# Reshaping a minibinder's interface with a SnoaL-like protein

The starting design was an 81-residue minibinder that laid three strands and their neighbouring loops across a mostly helical patch of its target, a SnoaL-like domain-containing protein.

Target sequence: MSNNLDIIRSLYKAFAIGDIPAVLAVFSPDMHWTEAEGGPYGGVFIGPDAVLENVFMKLCGEWNGFAAVPREFVADGSTVVALGEYSGSYKATGKSFKAPFAHVWKFEDGKVVSFHQYTDTVVHQRPLQA

Starting design: SSSRYRDEELIVRDPDGEEVWVRILAFRNKSGRYKLISAASEDPASREAVEEEMDGKEFDSFEELKAEVIEILRRHGYRLL

Predicted structure:
Amino acid sequence: MSNNLDIIRSLYKAFAIGDIPAVLAVFSPDMHWTEAEGGPYGGVFIGPDAVLENVFMKLCGEWNGFAAVPREFVADGSTVVALGEYSGSYKATGKSFKAPFAHVWKFEDGKVVSFHQYTDTVVHQRPLQA
Amino acid sequence: SSSRYRDEELIVRDPDGEEVWVRILAFRNKSGRYKLISAASEDPASREAVEEEMDGKEFDSFEELKAEVIEILRRHGYRLL
Repeated sequence: MSNNLDIIRSLYKAFAIGDIPAVLAVFSPDMHWTEAEGGPYGGVFIGPDAVLENVFMKLCGEWNGFAAVPREFVADGSTVVALGEYSGSYKATGKSFKAPFAHVWKFEDGKVVSFHQYTDTVVHQRPLQA
Repeated sequence: SSSRYRDEELIVRDPDGEEVWVRILAFRNKSGRYKLISAASEDPASREAVEEEMDGKEFDSFEELKAEVIEILRRHGYRLL
């Protein structure tokens, strides 16, 4: 069983309790983080600081109870895929959502070098509409 | 860069006497003021209390932000060790 899978399991546990420094610590400095283009935060962000400012801070600041809960993992070589469900309420509208996700994590030397979000972007976007 | 945020661990005692760690993560905005990003904890009640009360607040220093977190926790029955 790959060390990479253990790292990803721990990453989701850290995110679940708000331990964002523990999440950022596993990223390579030049890692590429891709948010699904049609989603609220669509784009490619390079490195831990960009991910913090453009993704994690927005999730913490704009959503009540935002959660990304994995239910199963597939690991092969340097790739880990996490399958799960998002949930949360958008602060500005009070509207809630649930959407499935697949997260593709890629590793080099025990550090995350890329992340790619696949999700139902229409469902994730829906709460933002007044 | 890492100079734009700061984190610190606190150890507190919950109302039942159990030790709970809390990790503060704060971001320094362009005006030089600090805002809480998260108050990580395995204890959901402490995290919720801090994050809800701190929502929207800004502080002139990390030390002032930390002092407010400690005061919120104290009001909810936690004690800093």

The binder's sheet covered target I20, P21, L52 and M57, while its R4 and R23 formed salt bridges with target E53 and D19, respectively. Below, residues belong to the binder unless marked as the target's.

All structures and outcomes here were computed, and none has been checked by experiment. A script made each variant by swapping residues in the incumbent, the best design so far.

## The third strand and its surroundings

The first variant, I37W, replaced a third-strand isoleucine resting on target M57 and C60. The swap was expected to weaken the complex greatly. No reliable binding position emerged, perhaps because tryptophan was too bulky for the site.

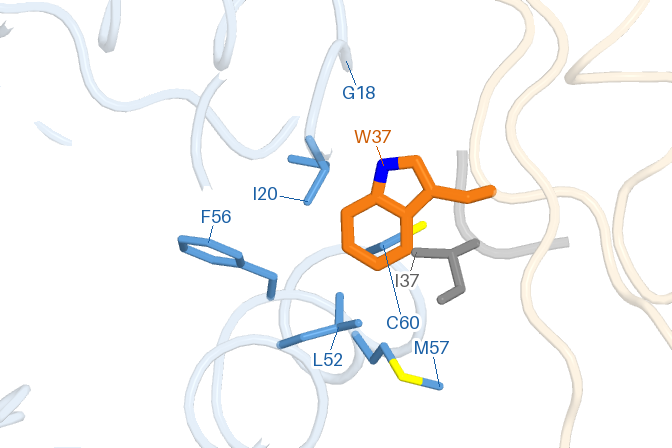
I37W near target M57 and C60, with the old side chain gray, the new one orange and target residues blue. These views use one predicted model apiece and draw its polar contacts as dashes; the description keeps to bonds found in a majority of the models.

E42I changed a loop glutamate that grazed target I17. The model indicated a much weaker interface. Isoleucine also only grazed that residue, while S41 lost its backbone hydrogen bond to it, suggesting a disturbed loop.

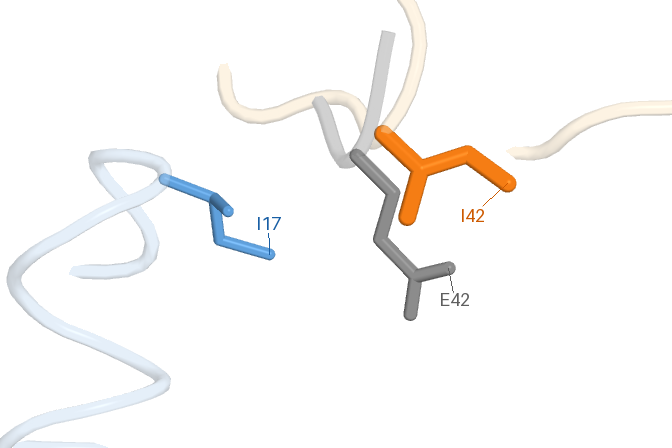
E42I beside target I17.

R23Y, L25I and S41A came together. On the second strand, R23 had touched target D19 and P21, and L25 target I20 and P21; the backbone of S41 had bonded to target I17. The predicted effect on binding was strongly negative. The binder could not be placed reliably, and no single swap could be blamed.

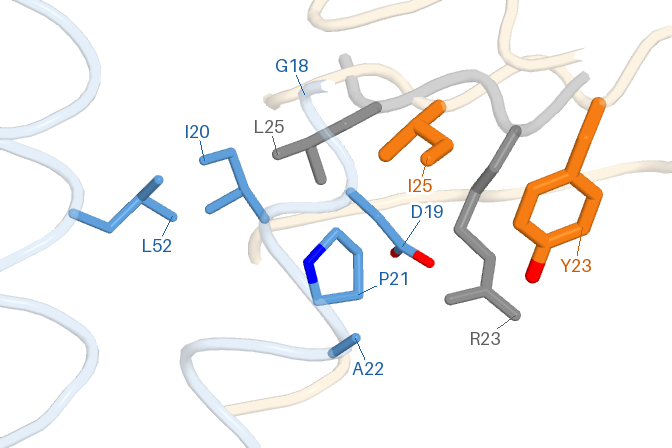
L25I and R23Y near target D19, I20 and P21.

A40L enlarged a third-strand alanine lying against target G18 and D19. The resulting binder was modelled to grip far less firmly than the incumbent. Leucine kept both contacts, but D7 and W21 lost theirs, as though the added bulk had shifted the sheet.

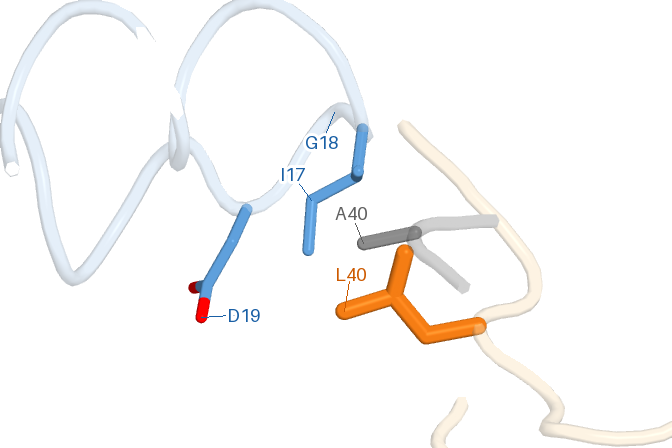
A40L beside target I17, G18 and D19.

S38T altered a third-strand serine hydrogen-bonded to the backbone of target G18. Predicted affinity increased, and this variant became the incumbent. Threonine nestled against the same glycine; its extra methyl group and preference for strands may have improved the fit.

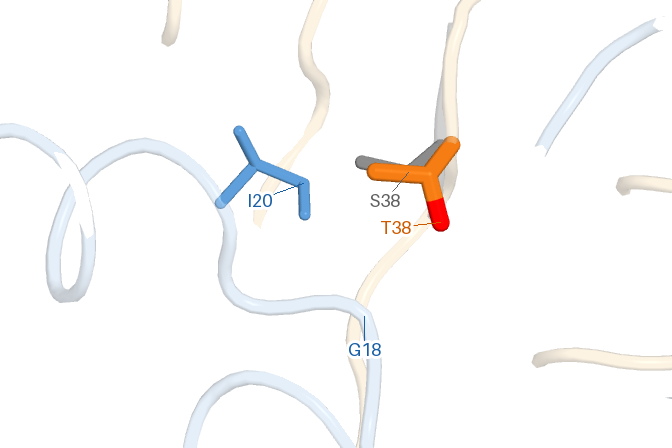
S38T near target G18 and I20.

## The sheet's face and flanks

R23A removed the arginine that paired with target D19 and leaned on target P21. This was expected to weaken the complex. Alanine made no lasting contact, suggesting that arginine's reach and charge had been useful.

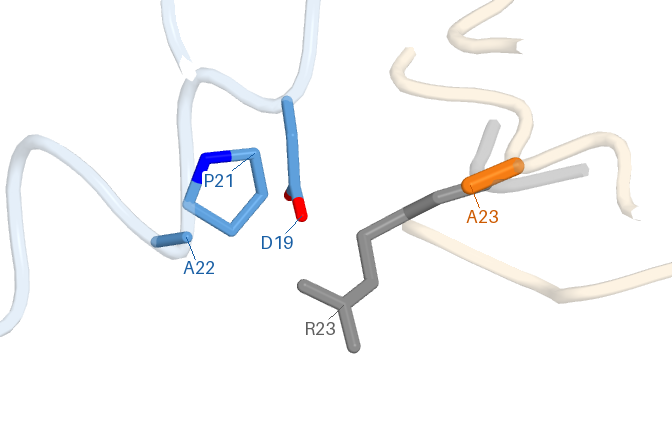
R23A near target D19 and P21.

W21S, L25F and A40L changed residues touching, respectively, target D19, target I20 and P21, and target G18 and D19. The modelled interface weakened. F25 additionally reached target L24 and L52, and L40 met target D19 and P21, but S21 lost contact and R23's salt bridge broke. Those losses may have outweighed the wider hydrophobic coverage.

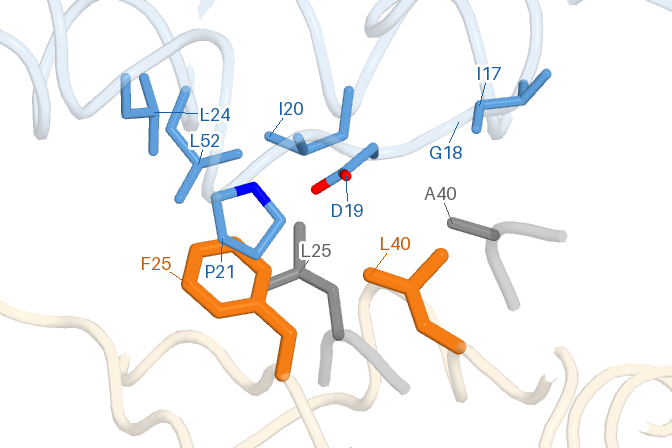
L25F and A40L among target D19, P21, L24 and L52.

I37K, E42K and R47K introduced three lysines. I37 had covered target L52, M57 and C60, E42 had brushed target I17, and R47, on the first helix, had hydrogen-bonded to the backbone of target A16 and I17. The computed effect was strongly negative. No dependable arrangement was found; placing a charge against a hydrophobic patch was one possible cause.

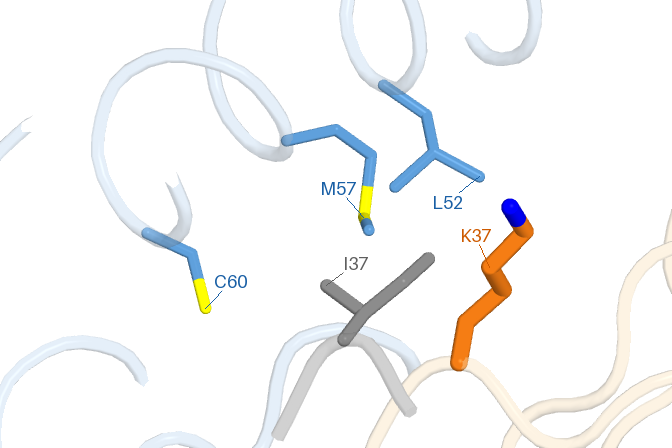
I37K facing target L52, M57 and C60.

R4S, Y5H and F27V altered a loop arginine paired with target E53, a first-strand tyrosine on target L52, and a second-strand ring on target E53 and M57. This binder was predicted to grip about as firmly, so the incumbent stayed. The salt bridge vanished, but H5 still met target L52 and V27 target M57, which may have sufficed.

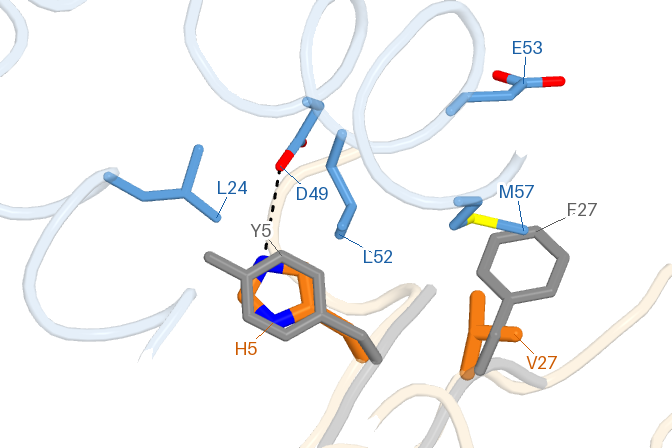
Y5H and F27V near target L52, E53 and M57.

D7H, A40G and D55I followed. D7, on the first strand, had touched target P21, A40 target G18 and D19, and loop residue D55 had formed a salt bridge with target K91. Predicted affinity increased, and all three swaps were carried forward. H7 stayed on target P21, I55 made no stable contact, and G40 formed a backbone hydrogen bond with target G18. S3 and R4 also gained hydrogen bonds to target D49. Glycine may have allowed a closer approach, though its contribution was not isolated.

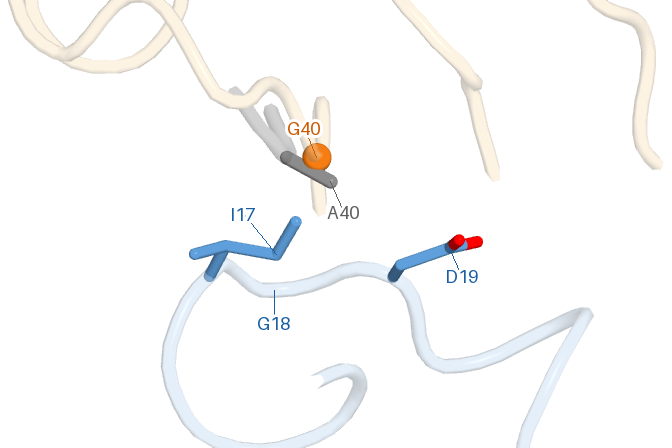
A40G beside target I17, G18 and D19.

## Around the target's aspartates

R23V replaced the arginine paired with target D19. A weaker complex was expected. Valine touched target P21 instead, while W21, L25 and T38 each lost some contact. A short nonpolar side chain apparently did not make up for the ion pair in this setting.

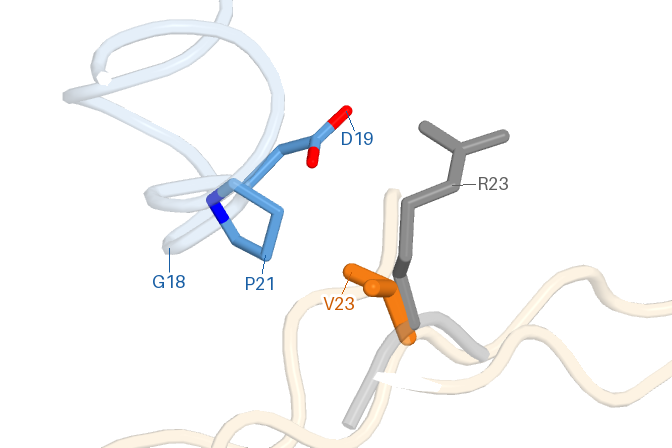
R23V near target G18, D19 and P21.

S3A, R4N and R23Y changed two loop residues bonded to target D49, with R4 also paired to target E53, and the partner of target D19. The model showed a far weaker interface. A3 disengaged, N4 only skimmed the surface, and Y23 lay on target I17 and D19, which W21 no longer reached. Losing these polar anchors together probably contributed.

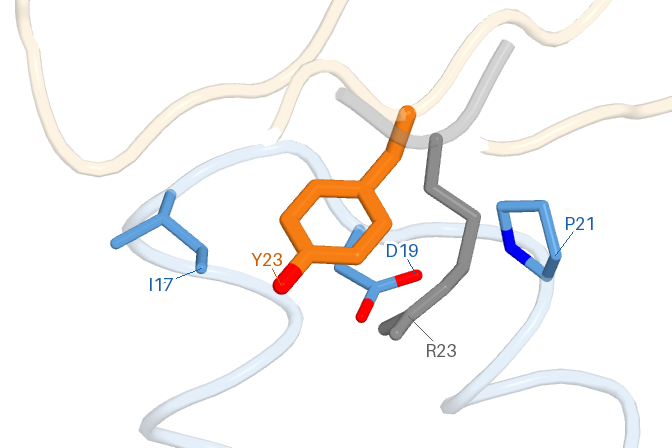
R23Y near target I17, D19 and P21.

## The first strand and the hydrophobic patch

E9K and D14S changed first-strand residues without lasting target contacts, while I37V shortened a side chain on target M57. The predicted effect was positive, making this variant the incumbent. V37 kept that contact, and K9 and S14 remained unengaged, so the contacts did not explain the gain.

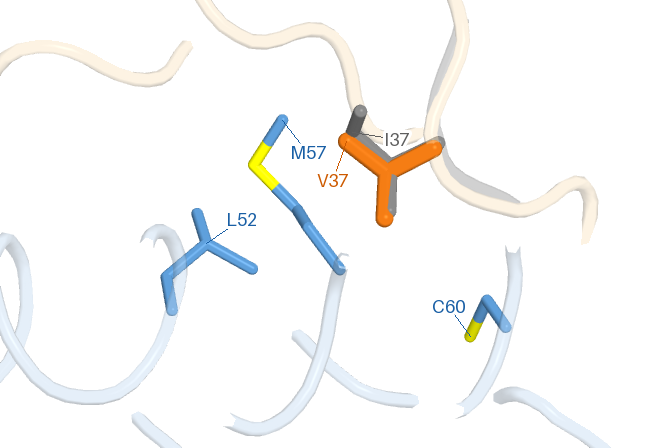
I37V facing target L52, M57 and C60.

V12F enlarged another first-strand residue outside the interface. The modelled grip was about as firm as before, and the swap was not kept. Phenylalanine did not engage the target either, which likely explained the lack of effect.

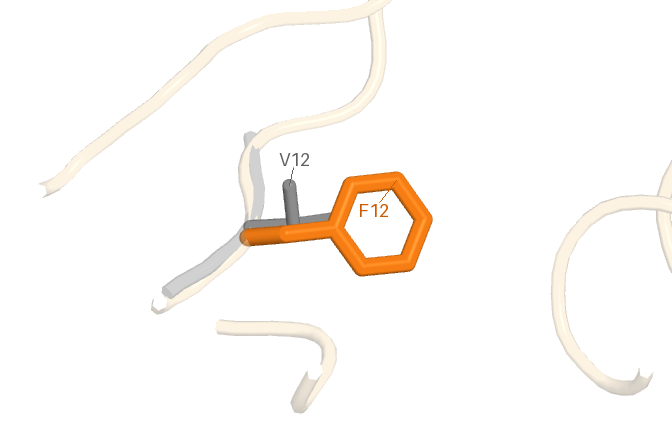
V12F, with no target residue close enough to draw.

S3D, Y5N and G40P were combined. S3 had bonded to target D49, Y5 had spread across target L24, P48, D49 and L52, and G40 by now only skirted target I17 to D19. Computed affinity fell sharply. D3 lost serine's bond, and N5 bonded to target D49 but otherwise touched only target L52. P40 pressed on target G18 and D19, while T38 and S41 lost hydrogen bonds to the target backbone. Charge repulsion, the missing ring and proline's rigidity were all plausible causes.

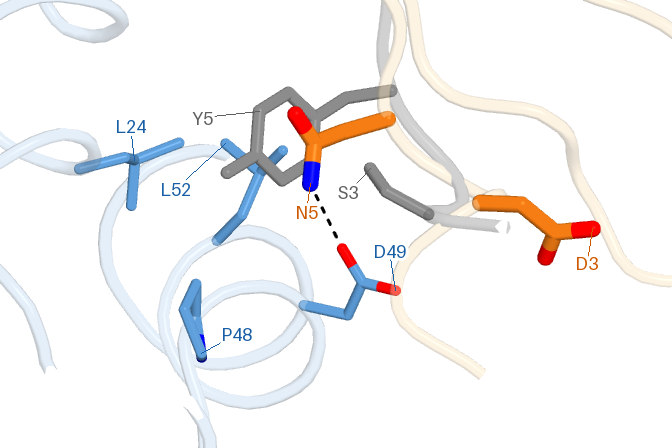
Y5N and S3D near target L24, P48, D49 and L52.

## The second strand and its neighbours

R23V, K35E and V69A changed the arginine on target D19 and P21, a third-strand lysine grazing target M57, and a second-helix valine outside the interface. The complex was expected to be about as stable, and the incumbent stayed. V23 kept only target P21, but E35 settled on target M57, and V37 and T38 gained contacts. These gains may have offset the salt bridge's loss, although the background had also changed since R23V was tried alone.

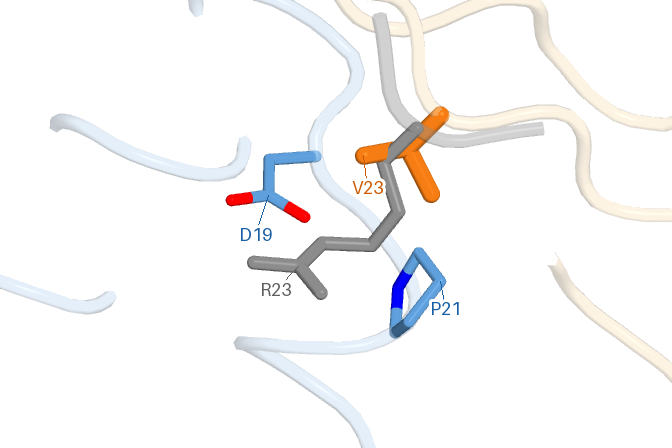
R23V near target D19 and P21.

F27L removed a ring spanning target L52, E53 and M57. According to the model, the interface weakened. Leucine no longer reached target L52, and R4 and Y5 lost some contact. The ring's breadth seemed useful here, although valine had been tolerated in an earlier combination.

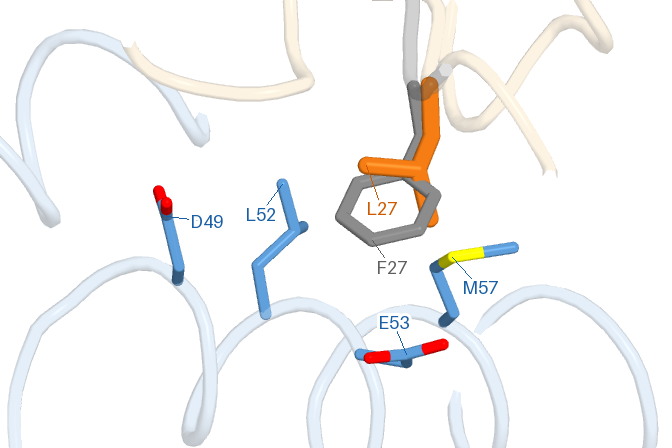
F27L near target L52, E53 and M57.

## What the target wants from a binder

The best design carried D7H, E9K, D14S, I37V, S38T, A40G and D55I. It was predicted to bind far better than the start, with a confidently modelled interface.

Final design: SSSRYRHEKLIVRSPDGEEVWVRILAFRNKSGRYKLVTAGSEDPASREAVEEEMIGKEFDSFEELKAEVIEILRRHGYRLL

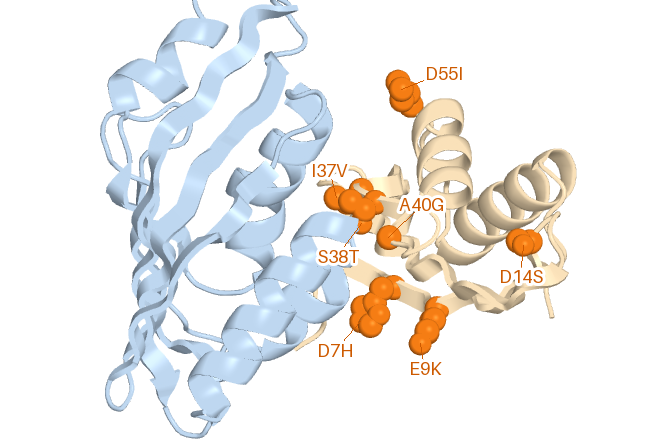
The final complex, with the target pale blue, the binder pale orange and side chains that differ from the start as orange spheres.

The predictions favored hydrophobic cover over target I20, P21, L52 and M57, supplied by Y5, L25, F27 and a modest aliphatic residue at position 37, with H7 also on target P21. They favored a close fit along target I17 and G18, with threonine at 38, a small residue at 40, and hydrogen bonds from R47 and the backbone of S41. The target's acidic D19, D49 and E53 were best met by arginines at 23 and 4 and a hydrogen-bond donor at 3, although each arginine was dispensable in one combination.

Single swaps argued against tryptophan at 37, leucine at 27 or 40, isoleucine at 42, and shortening R23 on its own. Lysine at 37, proline at 40 and tyrosine at 23 also looked unfavorable, but only appeared alongside other swaps.